Q: The site includes the methionine at the very tip of the target chain, alongside two helices. The target is a profilin-like protein from Teleopsis dalmanni, and the design is a 65-residue minibinder.

Target: MSWQEYMDNHLLSSKCIDKACIAGLDGNVWAQSKDFAVTKDELSMLISGFENMNVLVNNGVNLAGQRFIYISGSDSIVRARLGKDGVHCMKTKQAVIVSTYNDPIQPQQVAMVVEKLGEHLLNCDY

Starting binder: ESPEERLVRAQYSFLKEKFKEAKEKGEKELSPPLRIAVSMFLSLYPDEEAAEEVKAMAKEFKEAN

Modelled complex:
Amino acid sequence: MSWQEYMDNHLLSSKCIDKACIAGLDGNVWAQSKDFAVTKDELSMLISGFENMNVLVNNGVNLAGQRFIYISGSDSIVRARLGKDGVHCMKTKQAVIVSTYNDPIQPQQVAMVVEKLGEHLLNCDY
Amino acid sequence: ESPEERLVRAQYSFLKEKFKEAKEKGEKELSPPLRIAVSMFLSLYPDEEAAEEVKAMAKEFKEAN
Repeated sequence: MSWQEYMDNHLLSSKCIDKACIAGLDGNVWAQSKDFAVTKDELSMLISGFENMNVLVNNGVNLAGQRFIYISGSDSIVRARLGKDGVHCMKTKQAVIVSTYNDPIQPQQVAMVVEKLGEHLLNCDY
Repeated sequence: ESPEERLVRAQYSFLKEKFKEAKEKGEKELSPPLRIAVSMFLSLYPDEEAAEEVKAMAKEFKEAN
């Protein structure tokens, strides 16, 4: 089973996520939604933002050429929005999970799905 | 069939297909995403009959040490 099949079956199957990407902390993509062209530079900026939120506050969260406004985060979570659309990111031991959602999906629905998947990665040392 | 029972059956069928594909390719170890998917299934459905079947299928692909 590929990381793409894993993401499609365990993340995108929730129907509350529009686009998603799972990447290593080195910026290499493991799985990526169709037409969600997140670049390595965008991922590197996002990953650095978990340790220094000012990077994201000042520059936004740029994903597939769209700039999301930073809302909140921690050392493992980043939340950002663009109007009624948003993104929820979780950093694990070896990866970052990036998920977008559109109106009328609520941020808490996406957080529950993404963070549940991220915890399973952590439980397996990923 | 309840919604939860339908979800368990769908996830079991998905895993069964992935185990079959791995065997057909001659793979000796579970790929990382398949190992995580198995761990997730067993965590979510520990009391299901399908959980014992998933455990049995995963044992055919023991970890390389």

How do they meet?

A: The binder's first helix faces target Met1, Glu5 and Asn9, while its second lies across Trp3, Tyr6, His10 and the target's C-terminal helix. Every structure and outcome here is a computed prediction, and none comes from an experiment. Each candidate is built on the baseline, the best design so far, and compared with it.

Q: What happens with glutamate in place of the binder's Gln11 and alanine in place of Pro33?

A: The candidate ranks far lower. In the baseline, Gln11 hydrogen-bonds to target Asn9, and Pro33, early in the second helix, nestles among target Met1, Ser2, Trp3 and Tyr6. Alanine probably fills that space poorly, but no reliable complex is predicted, and either mutation could be responsible.

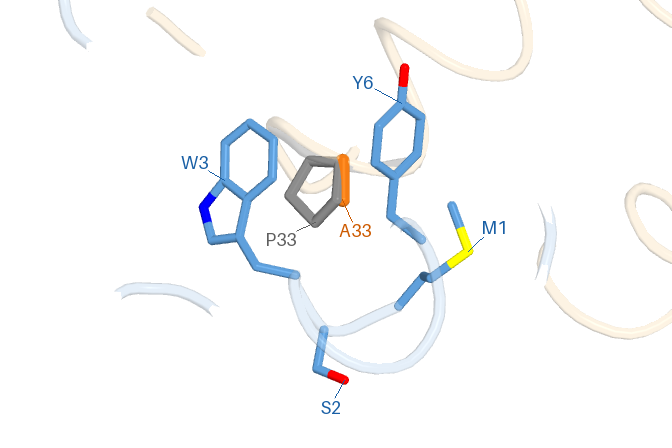
Alanine in place of Pro33, with the old side chain gray, the new one orange, and target Met1, Ser2, Trp3 and Tyr6 blue. Dashes in these pictures mark polar contacts in a single prediction; the description keeps to bonds found in a majority of the models.

Q: And histidine in place of Ser39, with glutamate in place of Leu44, both in the second helix?

A: This pair ranks higher and becomes the baseline. Ser39 only grazes target Cys124, whereas histidine rests against Asn123 and Cys124 and hydrogen-bonds to His120. Glutamate keeps leucine's contact with target Lys116 and adds a salt bridge. Longer reach and complementary charge may both contribute.

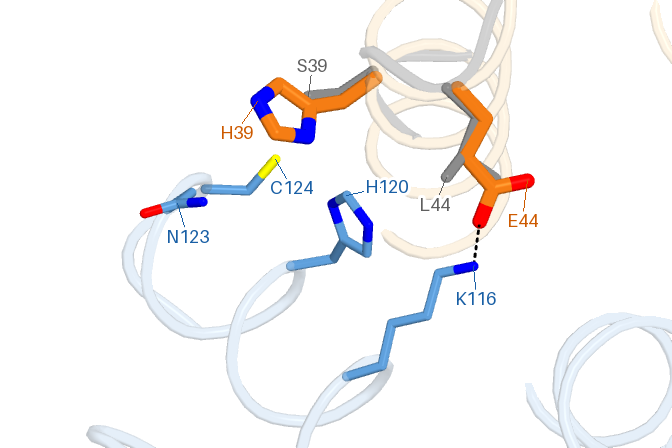
Histidine in place of Ser39 and glutamate in place of Leu44, with target Lys116, His120, Asn123 and Cys124.

Q: What about tyrosine in place of Leu15, isoleucine in place of Lys18 and lysine in place of Arg35?

A: It ranks much lower, with no dependable placement on the target. Baseline Lys18 touches target Met1 and pairs with Glu5, Arg35 hydrogen-bonds to the backbone of target Cys124, and Leu15 has no lasting contact. Isoleucine cannot form the salt bridge, which is one possible cause.

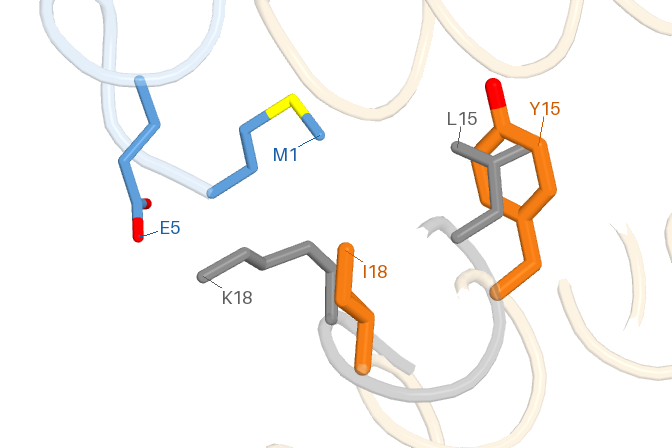
Isoleucine in place of Lys18 and tyrosine in place of Leu15, with target Met1 and Glu5.

Q: How does phenylalanine in place of Val8 fare, with aspartate in place of Glu44?

A: The ranking is about level, so the baseline stays. Position 8, in the first helix, makes no regular target contact either way. Aspartate loses the packing against target Lys116 but keeps the salt bridge, suggesting that charge matters more than length here.

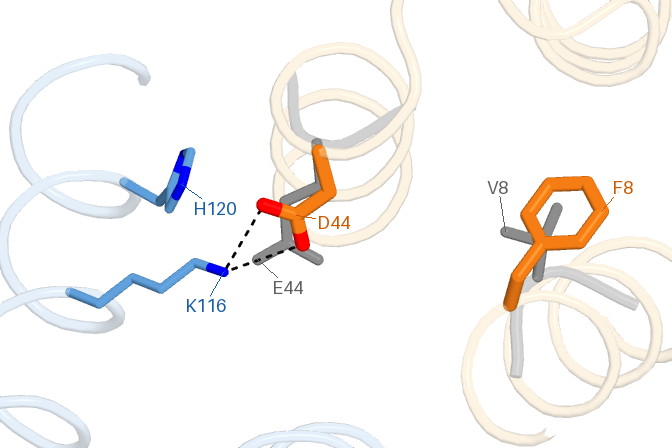
Aspartate in place of Glu44 and phenylalanine in place of Val8, with target Lys116 and His120.

Q: What comes of glutamate in place of Lys20 and serine in place of Ala37?

A: The candidate ranks higher, and both mutations carry forward. Position 20 stays off the interface. Ala37 lies against target Tyr6, while serine touches Met1 and His10 and hydrogen-bonds to that histidine. Elsewhere, binder Met40 gains contact with target Leu117, and binder His39 loses its hydrogen bond to His120. A small hydroxyl finding a polar partner is the likeliest explanation, though serine is not tested alone.

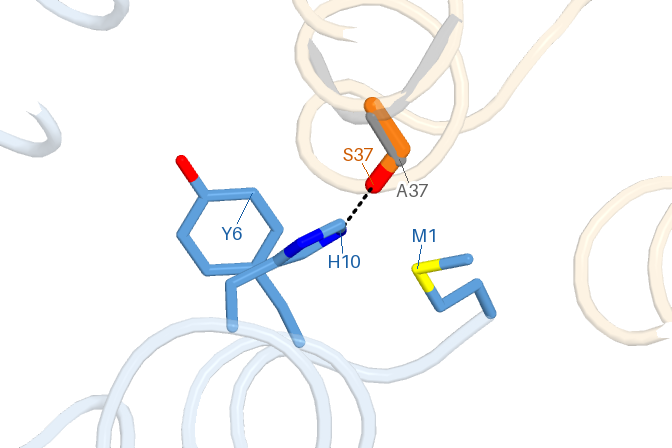
Serine in place of Ala37, with target Met1, Tyr6 and His10.

Q: And arginine in place of Pro32, with methionine in place of Glu44?

A: That ranks far lower. Arginine keeps proline's contact with target Tyr126 and adds a hydrogen bond, while methionine touches target Lys116 without a salt bridge. Binder Ser37 also loses contact with Met1. The missing charge, or the loss of a rigid proline at the helix start, may outweigh the new bond.

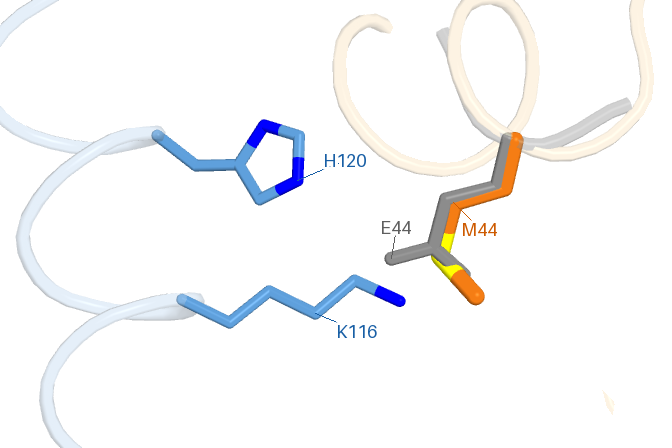
Methionine in place of Glu44, with target Lys116 and His120.

Q: What about arginine in place of Ala10, threonine in place of Ser43 and proline in place of Lys62?

A: The rank is essentially unchanged, and none is kept. Threonine settles against target His120, which serine only brushes. Binder positions 10 and 62, in the first and third helices, have no consistent target contact before or after.

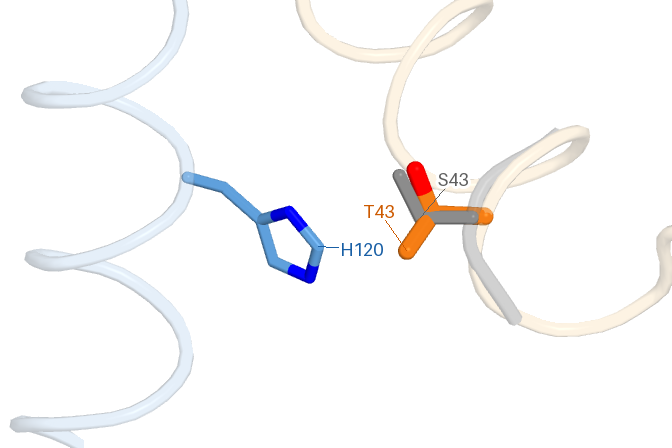
Threonine in place of Ser43, with target His120.

Q: Suppose the binder has glutamate in place of Leu7, aspartate in place of Glu44 and asparagine in place of Asp47?

A: It ranks alongside the baseline, which stands. Neither position 7 in the first helix nor loop position 47 engages the target. Aspartate again preserves the salt bridge to target Lys116, so either acid seems to serve.

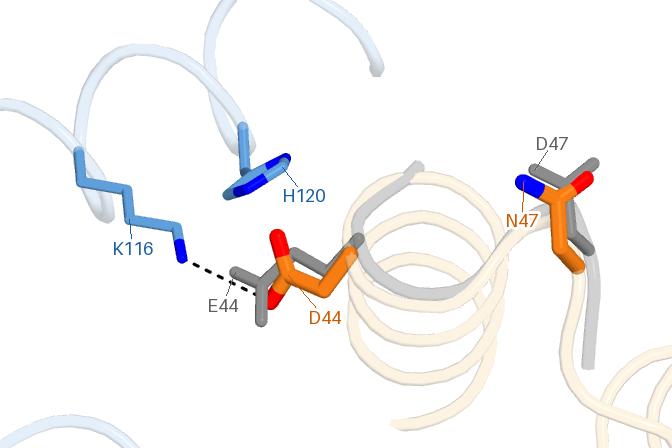
Aspartate in place of Glu44 and asparagine in place of Asp47, with target Lys116 and His120.

Q: How about histidine in place of Ser31, glutamine in place of Pro32 and serine in place of Glu44?

A: This ranks far lower, and its bound arrangement is uncertain. In the baseline, loop residue Ser31 hydrogen-bonds to the backbone of target Met1, Pro32 meets target Tyr126, and Glu44 pairs with target Lys116. The mutations put both ends of the second helix at risk, but their effects cannot be separated.

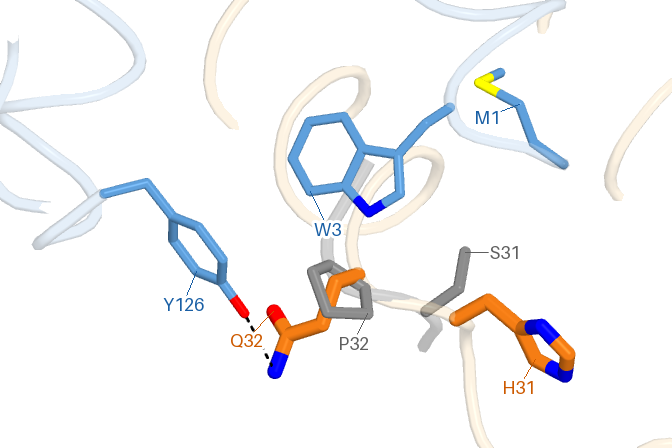
Glutamine in place of Pro32 and histidine in place of Ser31, with target Met1, Trp3 and Tyr126.

Q: What follows from histidine in place of Gln11 and asparagine in place of Met40?

A: The candidate ranks lower. Histidine trades the hydrogen bond to target Asn9 for contact with His10. Met40 spans target Tyr6, His10, Leu117 and His120, but the shorter, polar asparagine reaches only His120, albeit with a hydrogen bond. Binder Ser37 shifts its packing from Met1 to Tyr6, and Glu44 no longer packs against Lys116. Reduced nonpolar coverage plausibly contributes.

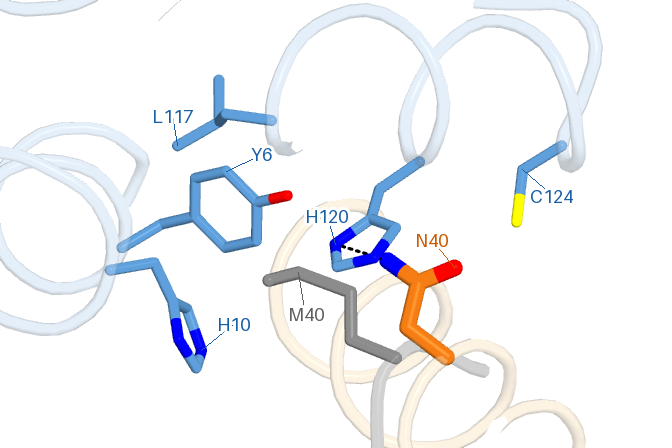
Asparagine in place of Met40, with target Tyr6, His10, Leu117, His120 and Cys124.

Q: And threonine in place of Ser37, with proline in place of Ser43?

A: Together they rank much lower. Threonine retains the hydrogen bond to target His10 but not the packing against it, and proline gives up a faint contact with target His120. Binder Gln11 loses its bond to Asn9, and Glu44 its packing against Lys116. Proline may distort the helix, and threonine's extra methyl may crowd the interface.

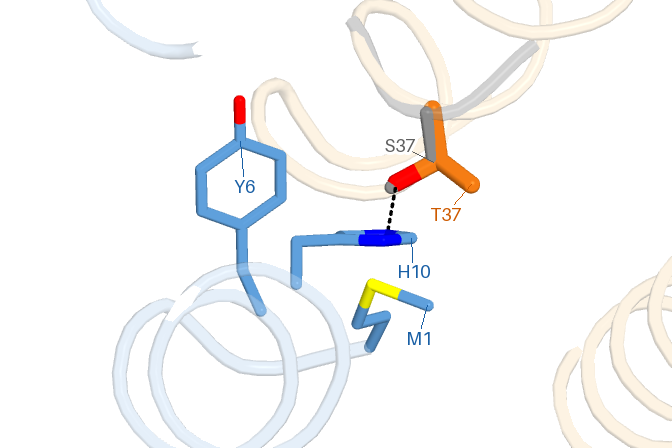
Threonine in place of Ser37, with target Met1, Tyr6 and His10.

Q: What about glutamate in place of Lys18 and glutamine in place of Glu44?

A: This candidate ranks far below the baseline. The salt bridges to target Glu5 and Lys116 both disappear, and binder Glu18 puts a negative charge near Glu5. New hydrogen bonds, from Glu18 to the target's Met1 backbone and from binder His39 to His120, apparently cannot offset the poorer charge pairing.

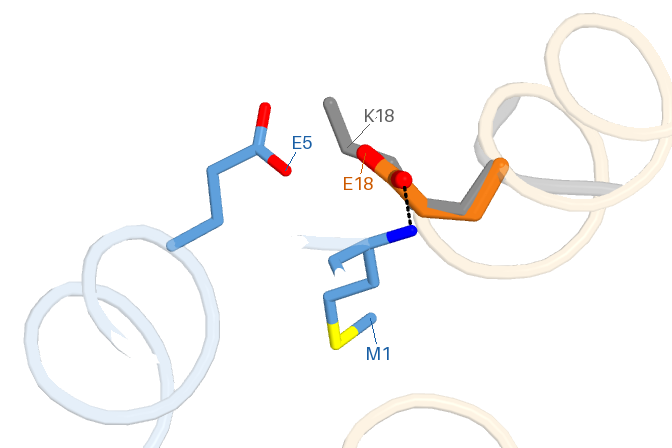
Glutamate in place of Lys18, with target Met1 and Glu5.

Q: How do phenylalanine in place of Leu15 and proline in place of Leu34 fare?

A: They rank far lower, yielding no trustworthy complex. Baseline Leu34 rests against target Met1, which Leu15 just skims. Proline could remove that support and strain the second helix, while phenylalanine may be too bulky.

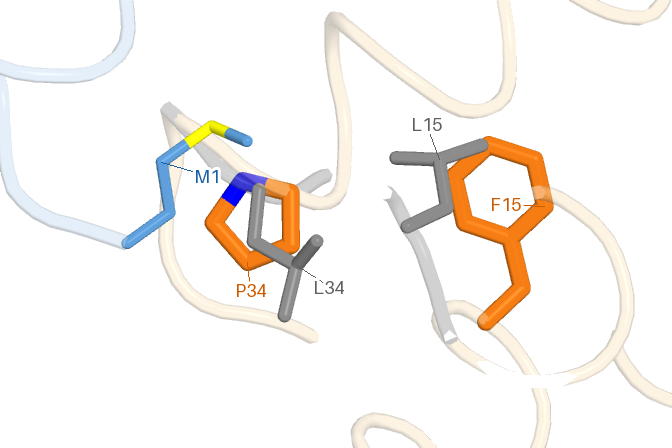
Proline in place of Leu34 and phenylalanine in place of Leu15, with target Met1.

Q: And threonine in place of Phe14, with tryptophan in place of Pro33?

A: The ranking is much lower, and the binder finds no convincing position. Baseline Phe14 covers target Met1 and Asn9, and Pro33 fits between the target's first residues and Tyr6. Threonine is probably too small for the first role, or tryptophan too large for the second.

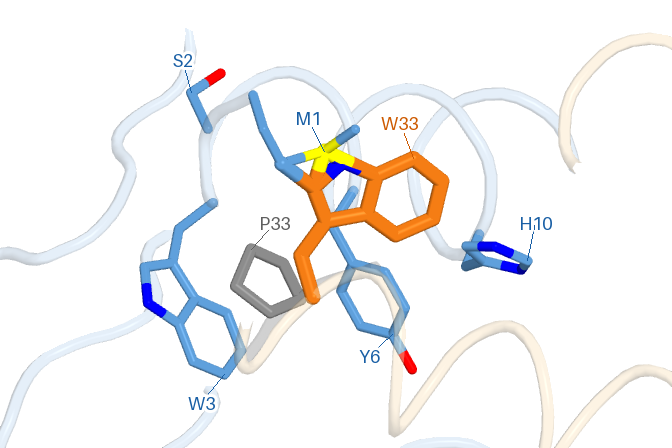
Tryptophan in place of Pro33, with target Met1, Ser2, Trp3, Tyr6 and His10.

Q: What about isoleucine in place of both Phe14 and Leu34?

A: That also ranks far lower. Ile34 still lies against target Met1, but Ile14 scarcely reaches Met1 or Asn9. Binder Glu21 is no longer near the like charge of target Glu5, yet this brings no rescue. The contacts point to the lost aromatic ring, though branching near the backbone could unsettle either helix.

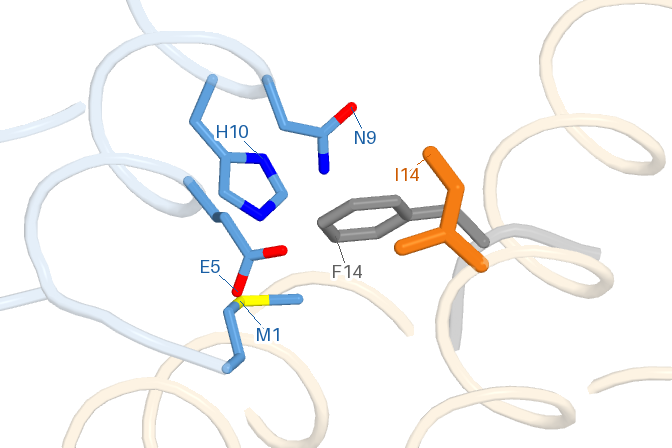
Isoleucine in place of Phe14, with target Met1, Glu5, Asn9 and His10.

Q: What happens with glutamate in place of Leu7, arginine in place of Ala10 and valine in place of Leu15?

A: The candidate ranks higher and becomes the baseline. Arginine hydrogen-bonds to target Asn9, where alanine has no contact, and position 7 remains off the interface. Valine drops leucine's faint contact with target Met1, and binder Ser37 also parts from Met1. The new bond may help, but Arg10 and Glu7 each appear in earlier, level candidates, where neither contacts the target. Valine, or the combination, may therefore matter.

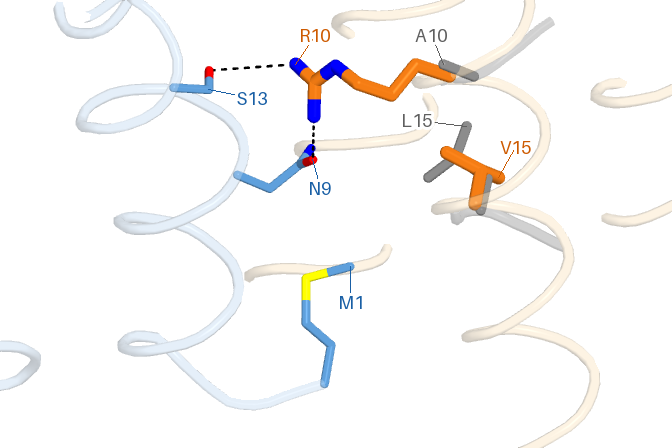
Arginine in place of Ala10 and valine in place of Leu15, with target Met1, Asn9 and Ser13.

Q: Which design is best overall?

A: That baseline, which ranks far higher than the start and has a confidently predicted interface. It carries Glu7, Arg10, Val15, Glu20, Ser37, His39 and Glu44.

Final binder: ESPEEREVRRQYSFVKEKFEEAKEKGEKELSPPLRISVHMFLSEYPDEEAAEEVKAMAKEFKEAN

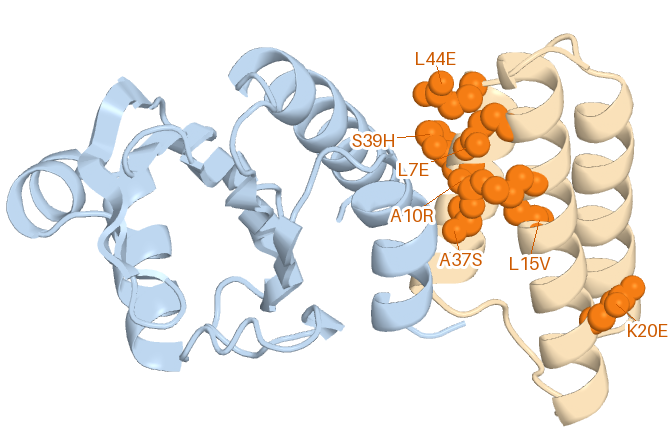
The whole final complex, with the target pale blue, the binder pale orange and side chains that differ from the start as orange spheres.

Q: What does this target want from a binder?

A: The predictions favor enclosing target Met1 with the binder's aromatic Phe14, compact Pro33 and nonpolar Leu34, while Ser31 bonds to its backbone. Binder Pro32, Ile36 and Met40 extend the nonpolar cover over target Tyr126, Trp3, Tyr6 and Leu117.

Around that core, they favor a positive charge at binder position 18 for target Glu5 and an acid at 44 for target Lys116. Hydrogen-bonding side chains at 10 and 11 suit target Asn9, a small hydroxyl at 37 suits His10, and histidine at 39 reaches Asn123 and Cys124.

Because the mutations come in groups, these preferences are inferences. They argue against neutralizing or reversing the paired charges, shrinking 14 or 40, replacing the prolines at 32 and 33, and adding proline farther along the second helix. An extra hydrogen bond does not appear to repay lost packing or a lost salt bridge when those key positions are weakened.